Engineer: The target is thioredoxin from Streptosporangiales: MSTAIATTDTFDELINGDLPVLVEFGAVWCGPCRMIEPVLEEMSVEYADRLRVAKIDVDEHPEIAMRYGALSVPTLILFKDGEQIRRTVGARPKRQLLKALEGGF

The starting nanobody, numbered sequentially, is: QVQLVESGGGLVQAGGSLRLSCVVSGSIFRSSAFGWYRQAPGKQRELVAAIFVNGNTHYVDSVKGRFTISKDNAKKTVYLQMNSLKPEDTADYFCNLGLASIDGASVWGQGTQVTVSS

Computed backbone of the complex, before any changes:
């Protein structure tokens, strides 16, 4: 399963789904965002039975970025039942990202 | 290394205006989104206004129509014009930038205090 694209219209349904959702807040100008894309794609396949992975562009969907204060990109937020349960900022190696999300899925 | 210095706060009567400034040192100013945050005593820091790299601005409902965020690339300065101030706007105000970050650390200044008396 590949990384989903979230929008203002789809965001609330996404984070209230039946699996935890890791959302990357990013932007087209963000080099570090592109550096973590392969890691996010790997996770979306590896953990497909217990995690959803999505991306949202902060320039295109500023209302969502404002709601969660996600102006530093990339910001990764793990949602479960509509609530933020983990948050990390910046491009990190896969091991460090998994550590930051530990216990959340 | 990026540094942020906020200024322009003070004591003002309700209905008054203040303009906050945030001087950013470093070479990444034009490629960054910026936000103004506030933190009232005993509360979490909250984002109130943002200006994105494409120039678009957004505000939380409680300040729409009263606050305006802007930036001056030549001066590497982000502004927050605050009009029609209310006692509820009393807080420490901070600017921050949306850095493309590898390490995940956010950079914060010392903030500037705004006090709105009734």
């Amino acid at each position: 399963m590949s990384t989903a694209i979230a929008t203002t219209d789809t965001f609330d349904e996404l984070i209230n789904g039946d699996l935890p959702v890791l959302v990357e807040f990013g932007a087209v100008w963000c080099g570090p965002c592109r550096m973590i894309e392969p890691v996010l794609e790997e996770m979306s396949v590896e953990y497909a039975d217990r995690l959803r992975v999505a991306k949202i562009d902060v320039d295109e969907h500023p209302e969502i970025a404002m709601r969660y204060g996600a102006l530093s990109v990339p910001t990764l937020i793990l949602f479960k039942d509509g609530e933020q349960i983990r948050r990390t900022v910046g491009a990190r190696p896969k091991r460090q990202l998994l550590k930051a999300l530990e216990g959340g899925f | 290394q990026v540094q942020l210095v906020e200024s322009g706060g003070g004591l003002v009567q309700a209905g008054g205006s203040l303009r906050l400034s945030c001087v950013v040192s470093g070479s990444i100013f034009r490629s960054s989104a910026f936000g103004w945050y506030r933190q009232a005593p005993g509360k979490q820091r909250e984002l109130v206004a943002a200006i994105f790299v494409n120039g678009n601005t957004h505000y939380v409902d409680s300040v729409k129509g009263r606050f305006t965020i802007s930036k001056d690339n030549a001066k590497k300065t982000v502004y927050l014009q605050m009009n029609s101030l209310k006692p509820e706007d009393t807080a420490d105000y901070f600017c921050n930038l949306g850095l493309a970050s590898i390490d995940g650390a956010s950079v914060w200044g010392q903030g500037t205090q705004v006090t709105v008396s009734s």

Analyst: Every structure and outcome here is a computed prediction, with no laboratory measurement behind it.

Engineer: What does the first trial, p.Tyr59Arg in the binder's CDR2, do?

Analyst: Tyr59 has no assignable contacts, since the starting design, our first template, lacks a reliable pose. The ranking hardly moves, and the template stays. Arginine only grazes the target's Met66, probably too little to anchor anything.

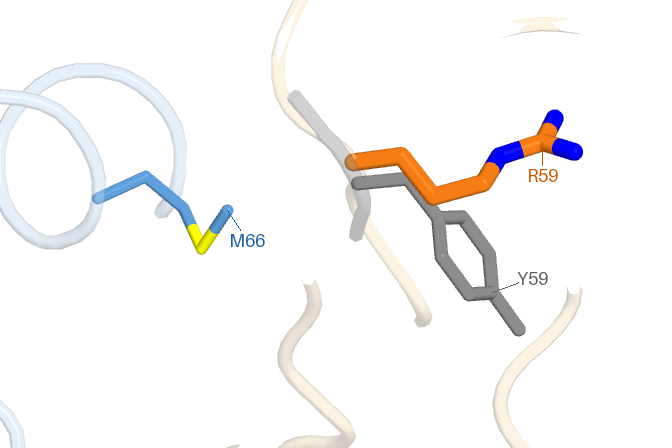
Binder mutation p.Tyr59Arg near target Met66, with the old side chain gray, the new one orange and target residues blue. Each close-up shows one of several predicted models, with close polar atoms joined by dashes; the text goes by what most predictions agree on, which may be fewer bonds.

Engineer: And p.Gly98Ser, in CDR3?

Analyst: Gly98 likewise has no defined partner. The variant ranks about level and is not kept. Serine rests against the target's Leu71 and hydrogen-bonds to its backbone, apparently without adding much.

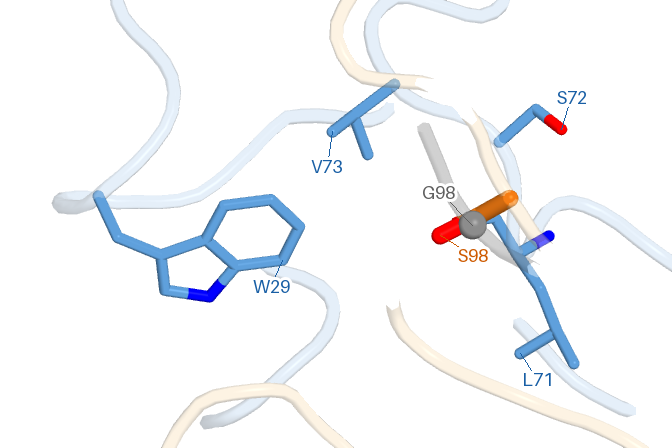
Binder mutation p.Gly98Ser with target Trp29, Leu71, Ser72 and Val73.

Engineer: What about its neighbor, with p.Leu99Ser?

Analyst: Leu99 cannot be placed on the target either. This one ranks better and becomes the template. The backbone of residue 99 now hydrogen-bonds to the target's Ser72 and pairs with the backbone of Val73. Removing leucine's greasy, branched side chain may let the loop settle there.

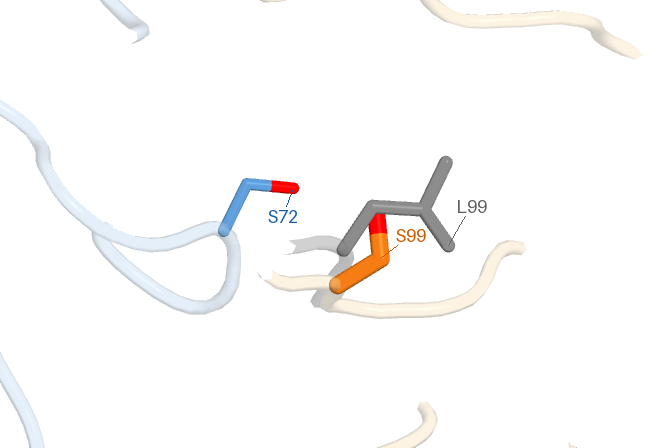
Binder mutation p.Leu99Ser beside target Ser72.

Engineer: How does p.Gly98Leu fare on that template?

Analyst: Gly98 now brushes the target's Leu71 and Ser72. With leucine the design ranks far worse, and no dependable pose remains. The loop probably passes too close to the target for such bulk.

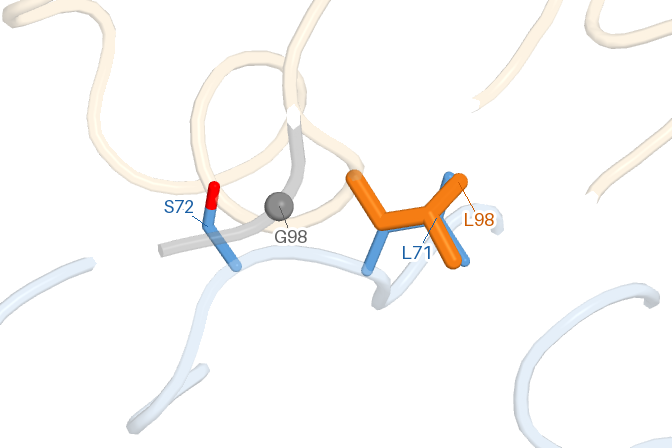
Binder mutation p.Gly98Leu, laid onto the template's pose, with target Leu71 and Ser72.

Engineer: Next is p.Ser101Pro, also in CDR3.

Analyst: Ser101 forms main-chain hydrogen bonds with the target's Val73 and Ala91. Proline ranks worse. It merely skims target Arg87, and the binder shifts: its Ala33 and Asn54 meet target Leu71 and Trp29, while its Phe52 and His58 lose helix contacts. Proline lacks an amide hydrogen, which likely breaks the backbone pairing.

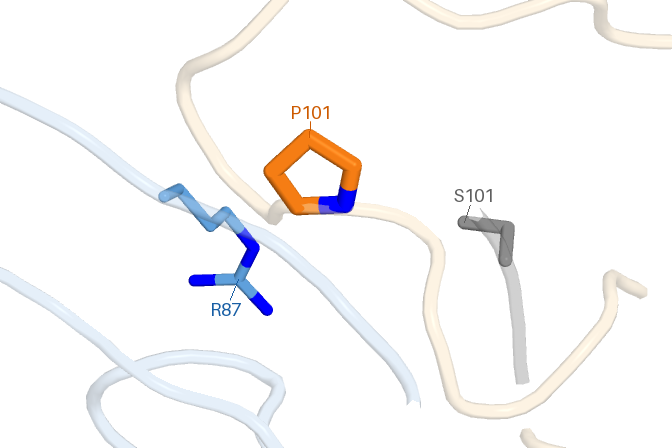
Binder mutation p.Ser101Pro near target Arg87, with the old binder laid onto the new pose.

Engineer: What happens with p.Gly98Ile?

Analyst: Again the glycine lightly touches target Leu71 and Ser72. The result is a worse ranking. The pose becomes uncertain, and crowding by the branched side chain is a plausible cause.

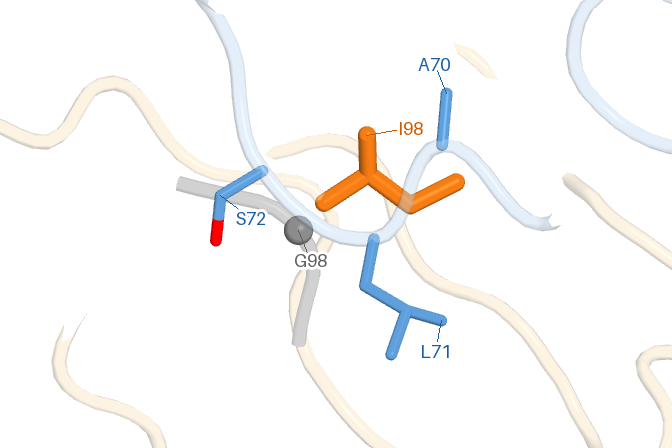
Binder mutation p.Gly98Ile with target Ala70, Leu71 and Ser72.

Engineer: And p.Phe52Ser, in CDR2?

Analyst: Phe52 lies against the target's Val58 and Leu71 and the helix residues Pro62, Ala65 and Met66. Serine ranks far worse, leaving no trustworthy pose. A small polar group presumably cannot cover this hydrophobic patch as the ring does.

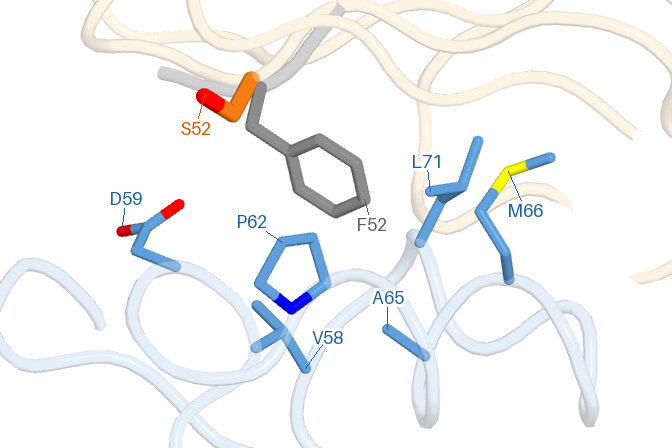
Binder mutation p.Phe52Ser, laid onto the template's pose, with target Val58, Asp59, Pro62, Ala65, Met66 and Leu71.

Engineer: What does p.Ala50Phe do in the same loop?

Analyst: Ala50 sits against target Leu71. The variant comes out far worse, and the model cannot dock it convincingly. Phenylalanine suits leucine chemically, but a space that fits a methyl group may not hold a ring.

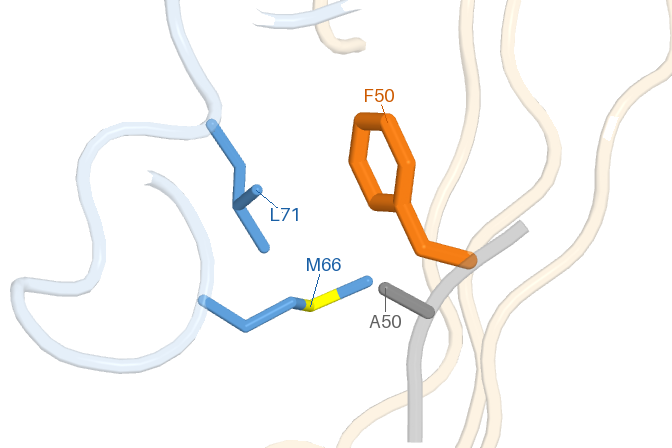
Binder mutation p.Ala50Phe with target Met66 and Leu71.

Engineer: How about p.Asp103Ile, in CDR3?

Analyst: Asp103 hydrogen-bonds through its backbone to the target's Arg92. The ranking is essentially unchanged, so aspartate stays. Isoleucine makes no lasting target contact, suggesting that the bond matters little in this template.

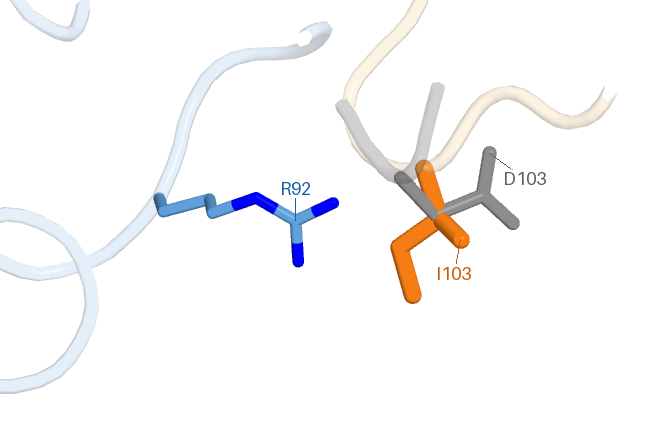
Binder mutation p.Asp103Ile beside target Arg92.

Engineer: And p.Gly35Leu, in CDR1?

Analyst: Gly35 just reaches target Leu71. Leucine ranks far worse, with no settled pose. It may occupy room that the target's leucine needs on the nanobody's face.

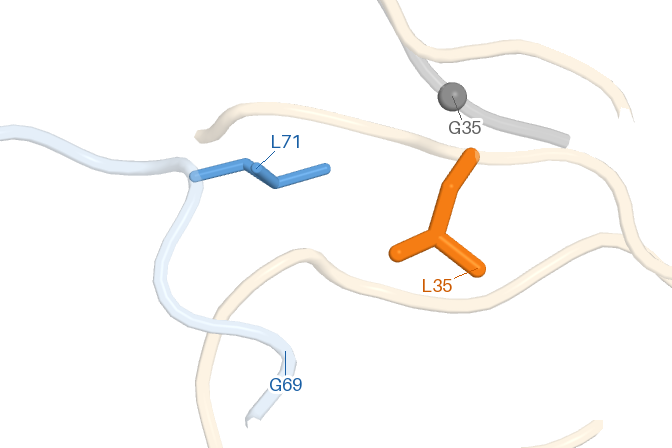
Binder mutation p.Gly35Leu with target Gly69 and Leu71.

Engineer: What comes of p.Ser101Val?

Analyst: The serine pairs its backbone with target Val73 and Ala91. Valine ranks far better, giving a new template. The pairing persists, the binder's Gly104 gains a main-chain hydrogen bond with target Val89, and its Asp103 trades the backbone bond to Arg92 for a salt bridge. Binder Ala50 stops packing against Leu71. Valine favors an extended backbone, which may align CDR3 with the target's edge.

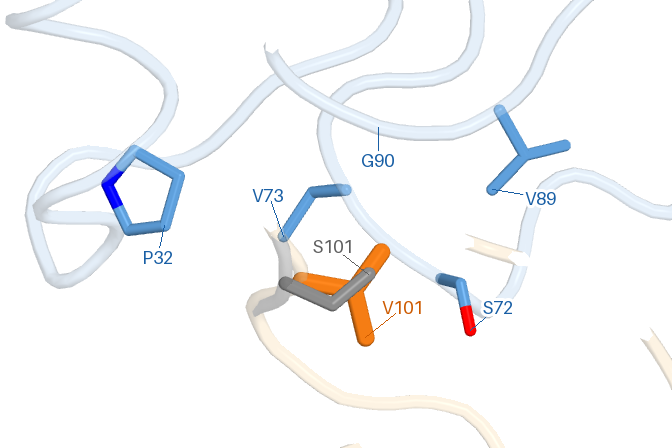
Binder mutation p.Ser101Val with target Pro32, Ser72, Val73, Val89 and Gly90.

Engineer: How does that template take p.Gly98Thr?

Analyst: Gly98 still skims target Leu71 and Ser72. The design ranks far worse. Threonine makes the same faint contacts, but the pose moves: binder Phe52 leaves Pro62, Ala65 and Met66 for Trp29, and binder Ala33 and Ala50 meet Leu71. Serine was neutral before there was a reliable pose, but anything larger seems hard to fit.

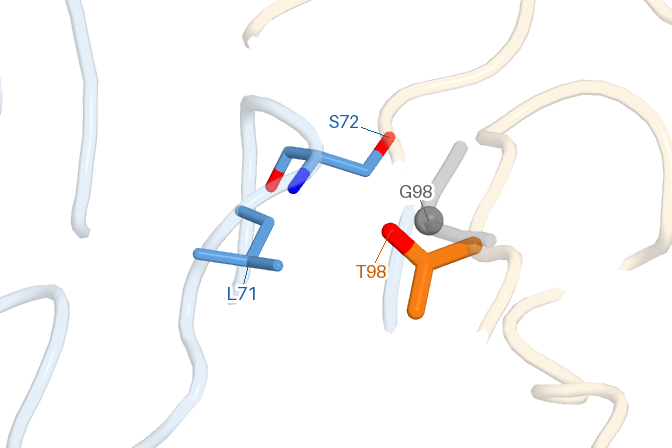
Binder mutation p.Gly98Thr with target Leu71 and Ser72, the old binder laid onto the new pose.

Engineer: And p.Val101Arg?

Analyst: Val101 holds the backbone pairing with target Val73 and Ala91. Arginine ranks worse. It keeps that pairing and leans on target Ser72, and binder His58 reaches Glu63, but the salt bridge from binder Asp103 to Arg92 disappears. A long, charged side chain may steady the loop less well than compact valine.

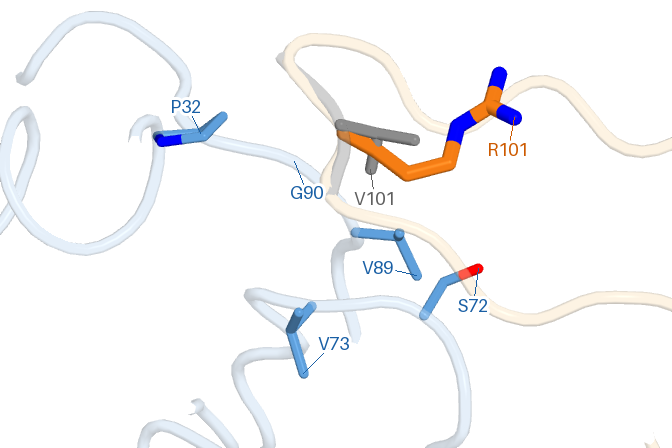
Binder mutation p.Val101Arg with target Pro32, Ser72, Val73, Val89 and Gly90.

Engineer: What about p.Ser99Arg?

Analyst: Ser99 bonds through its backbone to target Ser72 and Val73. The mutation ranks better and joins the template. Arginine makes the same bonds, so the contacts do not explain the gain. Small size is evidently not required here; both side chains that improve on leucine are polar.

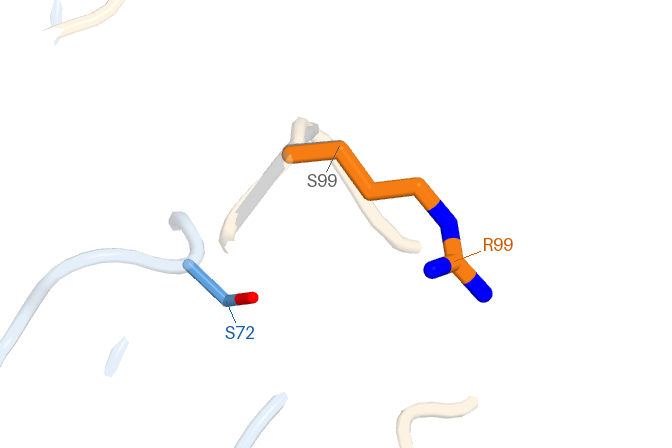
Binder mutation p.Ser99Arg beside target Ser72.

Engineer: Between those positions, what does p.Ala100Ile do?

Analyst: Ala100 nestles against the target's Trp29, Cys30 and Pro32. The ranking is far worse with isoleucine. It keeps Trp29 and Pro32 but loses Cys30. Although binder Val101 gains packing with Val89 and Gly90, Ile102 loses Met35 and its backbone bond to Ala91, and Gly104 loses its bond to Val89. The extra bulk probably pries CDR3 out of alignment.

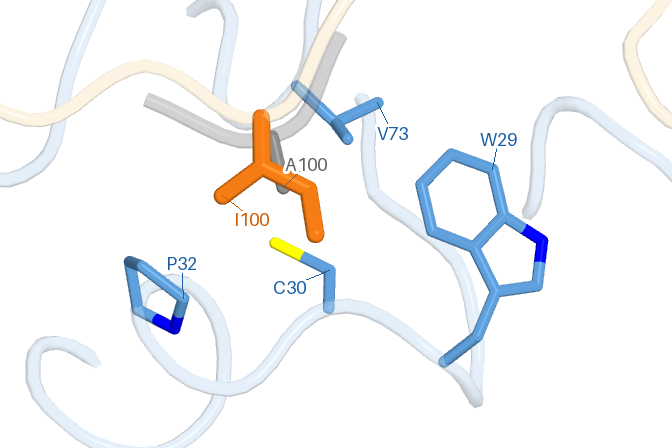
Binder mutation p.Ala100Ile with target Trp29, Cys30, Pro32 and Val73.

Engineer: And p.Phe52Met?

Analyst: The ring covers target Val58, Pro62, Ala65, Met66 and Leu71. Methionine ranks worse. It only brushes target Asp59 and Leu71, while binder Val53 and Asn54 lose Trp29 and Asp59, respectively. Hydrophobicity alone seems insufficient without the ring's broad, rigid shape.

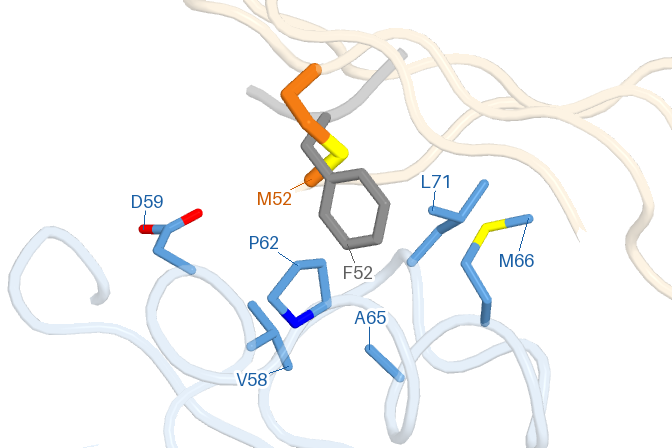
Binder mutation p.Phe52Met with target Val58, Asp59, Pro62, Ala65, Met66 and Leu71.

Engineer: Which design comes out best overall?

Analyst: The one carrying p.Leu99Arg + p.Ser101Val. It ranks far better than the start and has a confident predicted interface: QVQLVESGGGLVQAGGSLRLSCVVSGSIFRSSAFGWYRQAPGKQRELVAAIFVNGNTHYVDSVKGRFTISKDNAKKTVYLQMNSLKPEDTADYFCNLGRAVIDGASVWGQGTQVTVSS

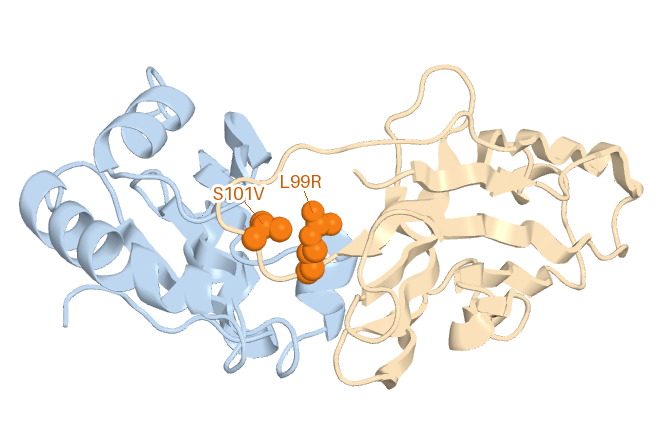
The final complex, with the target pale blue, the binder pale orange and the side chains that differ from the start as orange spheres.

Engineer: So what does this target want from a binder?

Analyst: The predictions favor an extended CDR3, with binder residues 99 to 104 offering backbone hydrogen bonds to target Ser72, Val73, Val89 and Ala91. They prefer arginine at 99, a small alanine at 100 and valine at 101. Binder Ile102 covers Pro32 and Met35, and Asp103 pairs with Arg92, though that salt bridge's own contribution is untested.

They also favor an aromatic ring at binder position 52 over the hydrophobic patch around target Met66 and Leu71, flanked by the binder's His58 and framework Leu47. They weigh against proline or arginine at 101, serine or methionine at 52, and added bulk at the binder's Gly35, Ala50, Gly98 and Ala100, where staying small appears to let the surfaces meet.